Engineer: How does an antibody grip a mostly helical surface that mixes nonpolar side chains with histidines and charged groups, when burying a polar group without a partner costs energy? The target is a fructose-2,6-bisphosphatase from Rhodospirillales.

Target sequence: MPTVILVRHGETVWNREGRVQGHGDSPLTPKGAAQARAYGRKLRQMLGDAGGWRVVSSPLGRCAQTTGILCEVAELDFRSITFDDRLREVHTGQWSGLPKAELAARHPGMLEGEGLDHWVFRCPGGESHHDVASRLAHWLADLAPGDKVIAVSHGIAGRVLRGLYSRLDPDLAMRGDSPQDVLFLMSKGCIERIGSE

Starting antibody Fv: VH: EVQLVQSGRGLVRPGGSLRLSCAASGFDFYLFDMSWVRQGPGMGLEWVSTIDLWEAKKYYVDSVKGRFTISRDNSKDTLFLHMTSLRAEDTAVYYCAKINSKGSRSKSLDSWGQGTLVTVSS VL: DIVMTQSPSTLSASVGDRVTITCRASQSISNYLAWYQQKPGKAPKLLMYKASTLQTGVPSRFSGSGSGTEFTLTISSLQTDDFATYYCQKTNSYPLTFGPGTKVEIK

Here is the predicted structure of the unmutated complex.
């Protein structure tokens, strides 16, 4: 099985404002940049001078910012970073950029869904759970046995990917968390949480 | 190497039932959507059904809705088609097939089983 | 539902000929089209997906083009191994409808 170290991008302006992001984008906050640096320090400790790690990032700006910072701090060659569209966040369509409070007011009870009933999969013009799971499954299936990858992705995408890797029930996978201060070491079908600090 | 090995061949009367199976190997079965496609005698290819990876969501051509059930057992890397209320028009070779991982949202079928003949006649 | 058609239904050709097969969709399917080859008694074999992407292991004499509603499969120099029936398929949404097929026969 491949080995994957999965991280979520650092805090963004829209995270702080409680806005839906999806394929919309906002910059890292100063806290987000600090989170990216913490990822880099932890990666340097974990990897040392060991070679053979590839860095693959979502192309969305918040992941690109996080990846650039963590590579600089971890002393990973930023010129070798590749971007893969399959690592993007769930597309939230017409709801990208909108305050969650406004959506909750317009659609009472909608934001209370858990697991597979999570509202992110029902945004007008957005992606379904299957859309996200399919592209992440195919990304994972394309990795060779023995591959070592540092993957920078997002909150919903990260839950789905962890669930696919460990063969967790998809509803249960969606009930997981989306921390911005944890590296998920995914190896041999198991997932270990490693705090960035 | 991807392999899809089908079992079961059937001669059934109209109204009868039959279950087809397709054993997968050489790929991570649970990460892929799977399909059934059939071909009547002297006829072209007809998509019958698809089951999503990971989720149990299932899709059918209209002519088989309510009669056929697609299913999968990810612990045994096996795809199934349970057919009931069979009609003469269901006589065909049935193929299982794997959805292409490199197609992005394109659901092309990059690996196929050898086919199973199902004959529905009185 | 989107109707898929193919032309011609049958085509007679000689080894070395350039062969072109057309597939049409009743509505735009962007580039979500696949091509298959099937020989008698055998399962279909994927040739191309996303209209023009050649499947691994398929000879470079096969090429595809088109988008929207009209697509072509071209064999630049027909070989003896290429006498078969060719199917297109819509691959963007359910149902995953096939075209009726084009049989390529020895002239």
């Amino acid at each position: 099985m491949p080995t994957v170290i999965l991280v979520r991008h650092g805090e963004t302006v829209w995270n702080r404002e409680g806005r839906v992001q999806g394929h919309g984008d906002s910059p890292l906050t100063p806290k987000g940049a600090a989170q990216a640096r913490a990822y880099g320090r932890k990666l340097r400790q974990m990897l040392g001078d060991a070679g053979g790690w590839r860095v693959v990032s979502s192309p969305l700006g918040r992941c690109a910012q996080t990846t650039g910072i963590l590579c600089e701090v971890a002393e990973l060659d930023f010129r070798s970073i590749t971007f893969d569209d399959r690592l993007r966040e769930v597309h939230t369509g017409q709801w990208s950029g909108l305050p969650k409070a406004e959506l909750a007011a317009r659609h009472p009870g909608m934001l209370e869904g858990e697991g597979l009933d999570h509202w992110v999969f029902r945004c007008p013009g957005g992606e379904s759970h299957h859309d996200v799971a399919s592209r992440l499954a195919h990304w994972l299936a394309d990795l060779a046995p023995g591959d070592k990858v540092i993957a920078v992705s997002h909150g919903i995408a990260g839950r789905v990917l962890r669930g696919l890797y460990s063969r967790l029930d998809p509803d249960l996978a969606m009930r997981g968390d989306s921390p911005q201060d944890v590296l998920f070491l995914m190896s041999k079908g198991c997932i270990e949480r490693i705090g960035s600090e | 190497e991807v392999q899809l090995v089908q079992s079961g061949r059937g001669l059934v009367r109209p109204g009868g039932s039959l279950r087809l199976s397709c054993a997968a190997s050489g790929f991570d079965f649970y990460l892929f959507d799977m399909s059934w496609v059939r071909q009547g005698p002297g006829m072209g290819l007809e998509w019958v059904s698809t089951i999503d990876l990971w989720e149990a969501k299932k899709y059918y051509v209209d002519s088989v809705k309510g009669r056929f059930t697609i299913s999968r057992d990810n612990s045994k890397d096996t795809l199934f088609l349970h057919m009931t209320s069979l009609r003469a028009e269901d006589t065909a070779v049935y193929y299982c097939a794997k959805i292409n991982s490199k197609g992005s949202r394109s659901k092309s079928l990059d690996s196929w089983g050898q086919g199973t003949l199902v004959t529905v006649s009185s | 539902d989107i109707v898929m058609t193919q032309s011609p239904s049958t085509l007679s050709a000689s080894v070395g000929d350039r062969v072109t097969i057309t597939c049409r969709a009743s509505q735009s399917i962007s580039n979500y089209l696949a091509w298959y080859q099937q020989k008698p008694g055998k399962a279909p074999k994927l040739l191309m997906y996303k209209a023009s992407t050649l499947q691994t292991g398929v000879p470079s004499r096969f090429s595809g083009s088109g988008s929207g509603t009209e697509f072509t499969l071209t064999i630049s120099s027909l070989q003896t191994d290429d006498f078969a029936t060719y199917y297109c398929q819509k691959t963007n949404s359910y149902p995953l409808t096939f075209g009726p097929g084009t049989k390529v026969e020895i002239k």

Analyst: By matching shape and polarity at each position. All structures and binding changes here are computed from modelled interfaces, not measured. Numbering runs sequentially along each chain rather than following an antibody scheme.

Engineer: Explain what heavy-chain p.Ser101Glu, in CDR-H3, does to binding.

Analyst: It is predicted to impair binding severely. Serine rests against target His138, whereas the glutamate variant has no reliable bound pose. A longer, charged side chain may not fit there. The starting design remains the current lead.

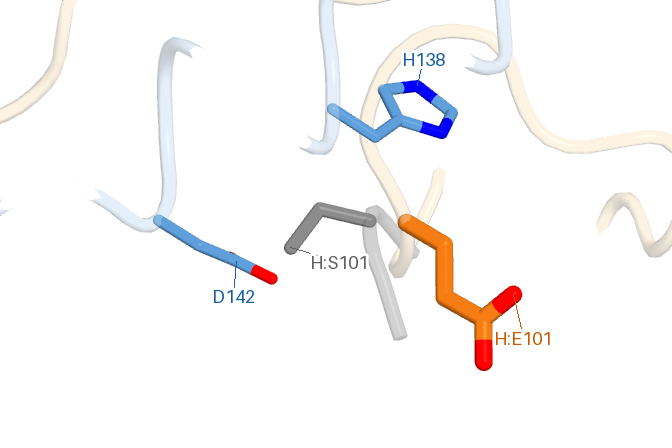
Heavy-chain p.Ser101Glu laid onto the starting pose near target His138 and Asp142, with the old side chain gray, the new one orange and target residues blue. Only one of the repeated predictions is pictured each time, with dashes for its possible hydrogen bonds; the text counts only contacts that most of the models share.

Engineer: Would heavy-chain p.Asp33Tyr, in CDR-H1, be worth keeping?

Analyst: No, predicted binding declines sharply. Aspartate hydrogen-bonds to target His130, and with tyrosine the complex cannot be placed confidently. Tyrosine can hydrogen-bond too, but probably not from the same short distance.

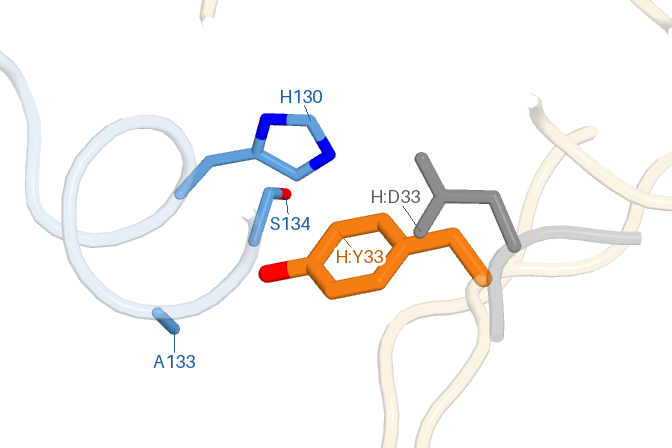
Heavy-chain p.Asp33Tyr with target His130, Ala133 and Ser134.

Engineer: Does heavy-chain p.Asp33Phe tighten or loosen the modelled complex?

Analyst: It loosens it greatly, again leaving no dependable pose. Phenylalanine cannot replace the hydrogen bond to target His130, and its failure suggests that tyrosine's hydroxyl is not the main trouble.

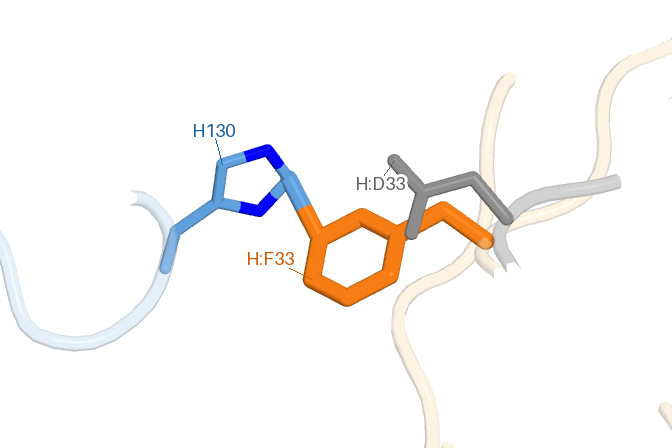
Heavy-chain p.Asp33Phe with target His130.

Engineer: How would heavy-chain p.Leu53Ala, in CDR-H2, change engagement?

Analyst: It greatly weakens predicted engagement. Leucine lies across target Ser134 and Ala137, one helical turn apart. Alanine yields no trustworthy pose, perhaps because a lone methyl leaves that surface uncovered.

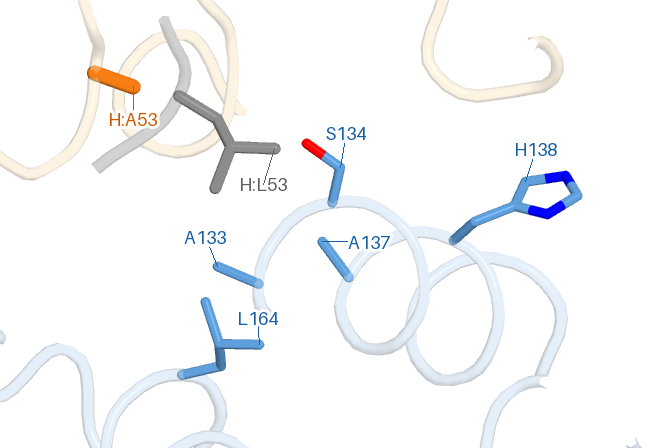
Heavy-chain p.Leu53Ala with target Ala133, Ser134, Ala137, His138 and Leu164.

Engineer: Is heavy-chain p.Asp52Pro, also in CDR-H2, a gain or a loss?

Analyst: A predicted gain, and it becomes the current lead. Aspartate hydrogen-bonds to target His130 and presses against it, while proline only grazes it. Heavy-chain Glu55 also loses its hydrogen bond and packing with target His129. These contacts do not explain the gain, though removing an acid near heavy-chain Asp33 and Glu55 might ease charge repulsion.

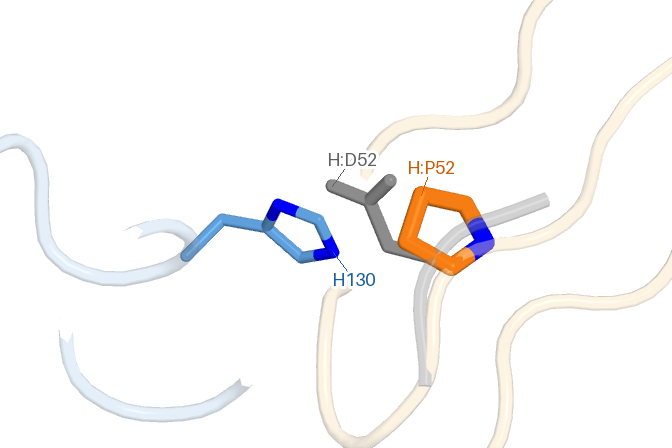
Heavy-chain p.Asp52Pro with target His130.

Engineer: What happens to binding when heavy-chain p.Asp33Leu is added to that lead?

Analyst: Predicted binding falls steeply, with no convincing pose. Leucine is closer to aspartate in size but cannot hydrogen-bond to target His130. Taken with the aromatic variants, this suggests the position needs a short polar side chain.

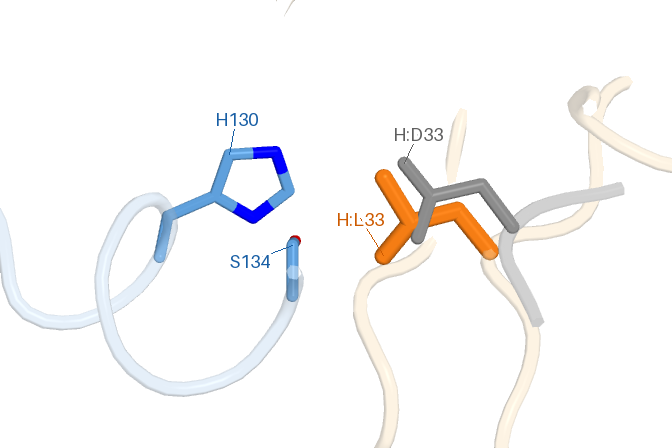
Heavy-chain p.Asp33Leu with target His130 and Ser134.

Engineer: Explain the effect of heavy-chain p.Trp54Lys, in CDR-H2.

Analyst: It badly impairs computed binding. Tryptophan nestles among target His129, Ala133, Val160, Gly163, Leu164, Pro170 and Ala173, and hydrogen-bonds to the backbone of target Leu168. The lysine variant finds no reliable placement. A thin, charged chain is presumably a poor substitute for a broad ring in this largely nonpolar pocket.

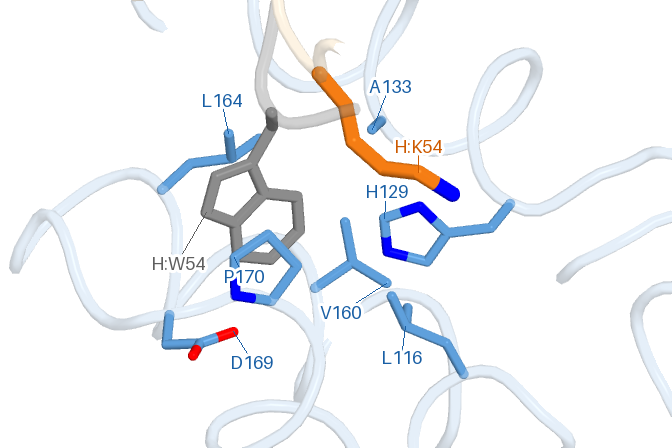
Heavy-chain p.Trp54Lys with target Leu116, His129, Ala133, Val160, Leu164, Asp169 and Pro170.

Engineer: If heavy-chain p.Tyr30Phe, in CDR-H1, were adopted, would it be worth keeping?

Analyst: Yes, modelled binding improves, so the current lead now carries it alongside p.Asp52Pro. Tyrosine hydrogen-bonds to the backbone of target Leu164 and leans on target Arg167. Phenylalanine gives up that bond but packs against both residues. Heavy-chain Asp28 gains a salt bridge to target Arg167, and heavy-chain Glu55 recovers its contacts with target His129. Losing the hydroxyl may let the loop settle more favorably.

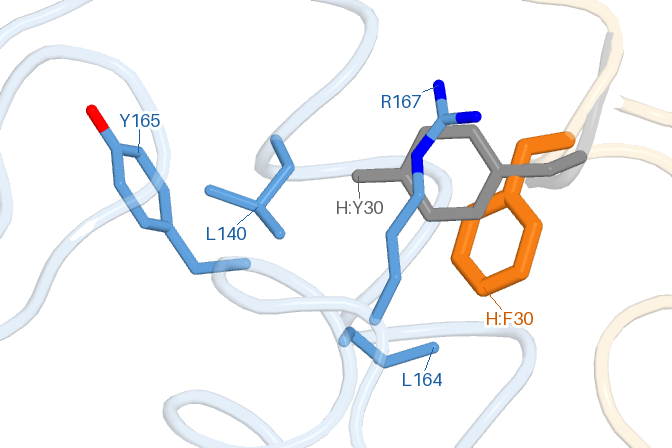
Heavy-chain p.Tyr30Phe with target Leu140, Leu164, Tyr165 and Arg167.

Engineer: In the model, does heavy-chain p.Phe32Leu, in the same loop, tighten or loosen the complex?

Analyst: It loosens it. Phenylalanine covers target His138 and Ala141, but leucine reaches only Ala141. Heavy-chain Asp33 loses its hydrogen bond to target His130, and nearby packing shifts. New contacts, including a hydrogen bond from heavy-chain Ser101 to target Asp142, apparently do not make up the difference, so phenylalanine stays.

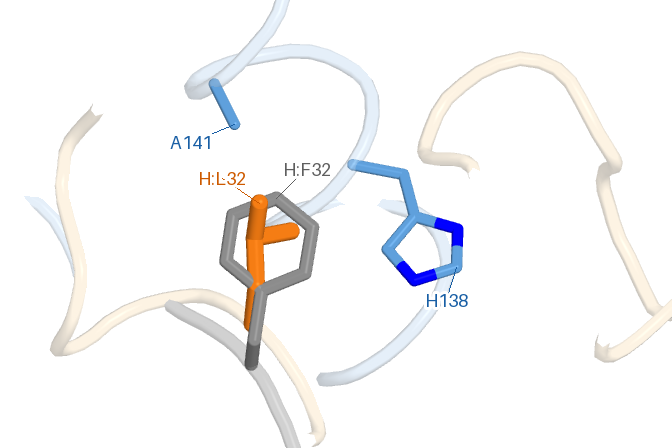
Heavy-chain p.Phe32Leu with target His138 and Ala141.

Engineer: How would heavy-chain p.Lys102Arg, in CDR-H3, change engagement?

Analyst: Predicted engagement is about the same. Neither side chain makes a lasting contact with the target, and both are positive, so the interface probably senses little difference. The current lead keeps lysine.

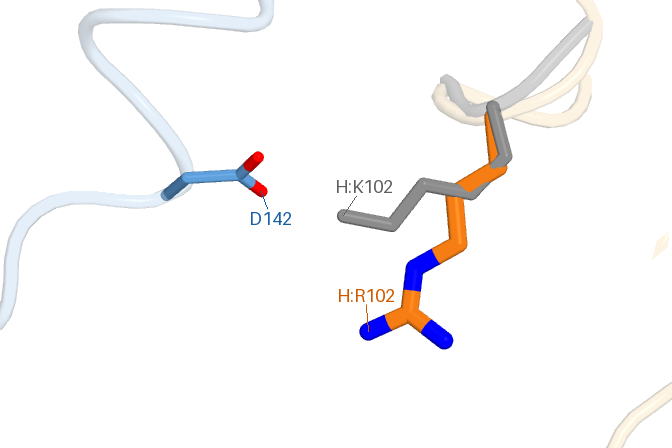
Heavy-chain p.Lys102Arg with target Asp142.

Engineer: Is heavy-chain p.Ser101Thr a gain or a loss?

Analyst: Seemingly a loss, by the prediction. Threonine preserves the packing and backbone hydrogen bond that serine makes with target His138 in the current lead. However, heavy-chain Phe32 slips off that histidine, and heavy-chain Glu55 loses contacts with target His129 and His130, although heavy-chain Leu31 gains one with target Leu164. The extra methyl may crowd its neighbors.

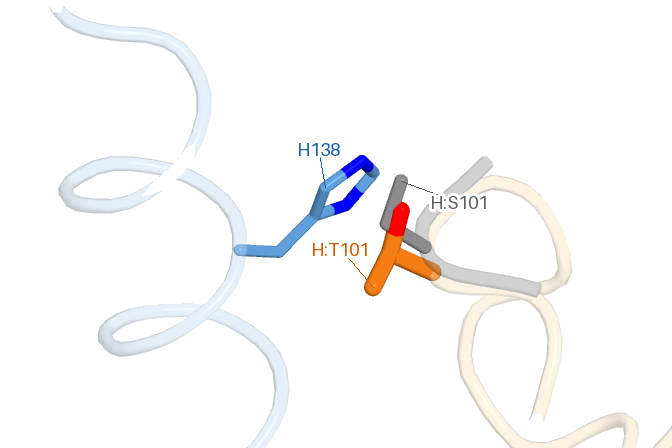
Heavy-chain p.Ser101Thr with target His138.

Engineer: What happens to binding with heavy-chain p.Ser101Val?

Analyst: It is expected to go down. Valine also keeps both contacts with target His138, and again heavy-chain Phe32 loses that residue. Heavy-chain Leu53 also leaves target Ala137. Glutamate, threonine and valine differ in polarity but are all bigger than serine, so size is the likelier limit.

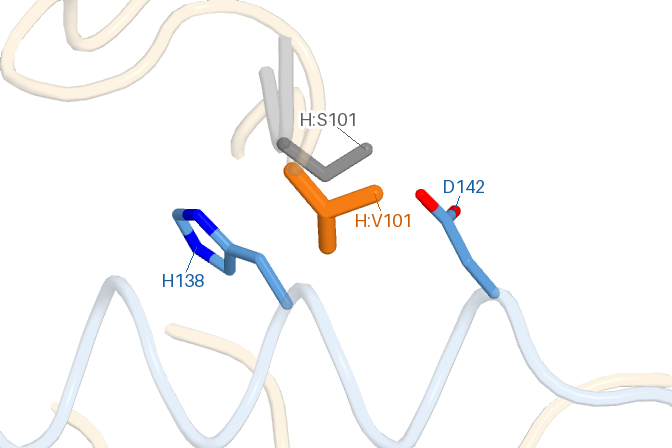
Heavy-chain p.Ser101Val with target His138 and Asp142.

Engineer: Explain what heavy-chain p.Asp28Ser, in CDR-H1, does to binding.

Analyst: It impairs predicted binding, so aspartate stays. The salt bridge to target Arg167 disappears, and the shorter, neutral serine forms no steady contact in its place. Heavy-chain Phe30 also loses its packing against target Leu164, suggesting that the charge pair helps seat the loop.

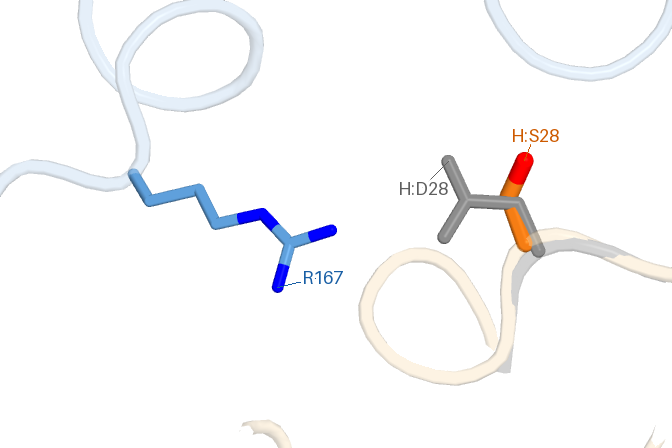
Heavy-chain p.Asp28Ser with target Arg167.

Engineer: Would heavy-chain p.Pro52Arg be worth keeping?

Analyst: Yes, predicted binding improves, making this the current lead. Where proline only brushes target His130, arginine packs against it and forms a hydrogen bond. Heavy-chain Glu55 loses its contacts with target His129 and the His130 backbone, apparently an affordable cost. Arginine restores the kinds of contact the original aspartate makes without its negative charge, which may explain the order of all three residues.

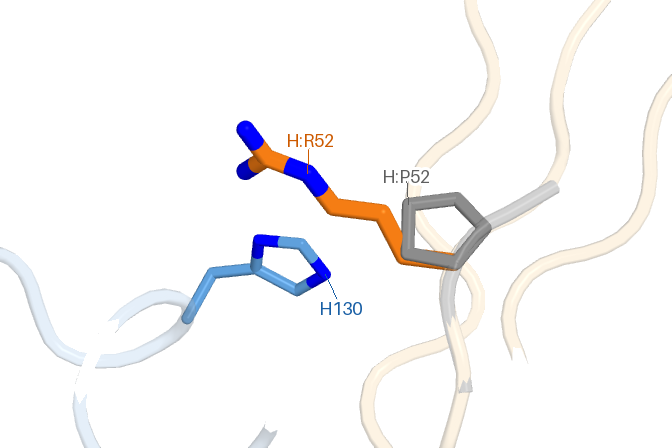
Heavy-chain p.Pro52Arg with target His130.

Engineer: Does heavy-chain p.Trp54Met tighten or loosen the modelled complex?

Analyst: It loosens it greatly. Methionine touches only target Leu164 and Arg167, giving up most of tryptophan's pocket and the bond to the Leu168 backbone. The salt bridge from heavy-chain Asp28 goes too, along with some packing by heavy-chain Phe30 and Leu53. Since both lysine and methionine fare badly, being nonpolar seems insufficient: the ring's breadth and its hydrogen-bond donor probably matter.

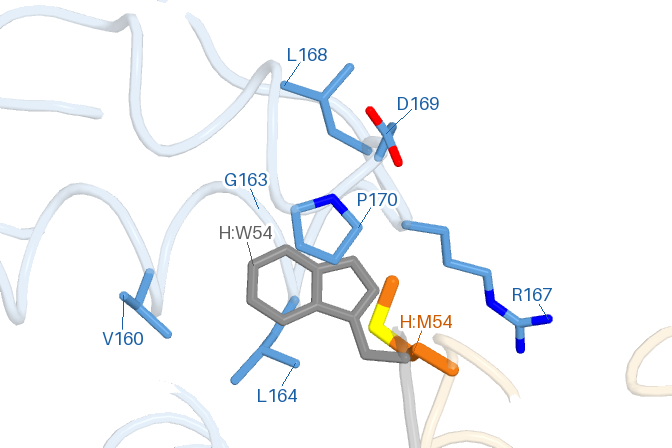
Heavy-chain p.Trp54Met with target Val160, Gly163, Leu164, Arg167, Leu168, Asp169 and Pro170.

Engineer: Which design comes out best overall?

Analyst: The one carrying heavy-chain p.Tyr30Phe and p.Asp52Arg, the latter reached through proline. It is predicted to bind far better than the start, with a confidently modelled interface.

Final sequence: VH: EVQLVQSGRGLVRPGGSLRLSCAASGFDFFLFDMSWVRQGPGMGLEWVSTIRLWEAKKYYVDSVKGRFTISRDNSKDTLFLHMTSLRAEDTAVYYCAKINSKGSRSKSLDSWGQGTLVTVSS VL: DIVMTQSPSTLSASVGDRVTITCRASQSISNYLAWYQQKPGKAPKLLMYKASTLQTGVPSRFSGSGSGTEFTLTISSLQTDDFATYYCQKTNSYPLTFGPGTKVEIK

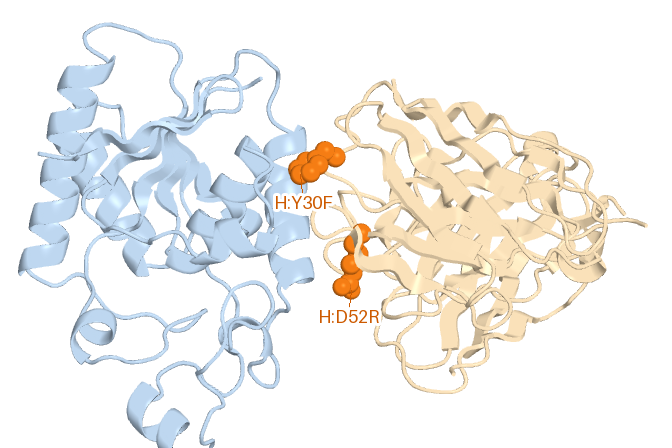
The final complex, with the target pale blue, the binder pale orange and the side chains that differ from the start as orange spheres.

Engineer: What does this target want from a binder?

Analyst: The predictions favor an interface carried by the heavy chain, with no light-chain contacts. Heavy-chain Trp54 fills the pocket around target Val160, Leu164 and Pro170, while heavy-chain Phe30, Leu31, Phe32 and Leu53 cover the neighboring helical surface with large nonpolar side chains. Target His130 is best served by a short acid at heavy-chain position 33 and arginine at 52, and target Arg167 by an acid at heavy-chain 28. Heavy-chain Arg105 pairs with target Asp131, though no variant tests that bridge or Leu31.

The predictions argue against shrinking heavy-chain positions 32, 53 or 54, putting bulky hydrophobic residues at 33, removing the charge at 28, or enlarging the serine at 101. They also favor judging each hydrogen bond with its surroundings, since heavy-chain position 30 does better with a plain aromatic ring that makes none.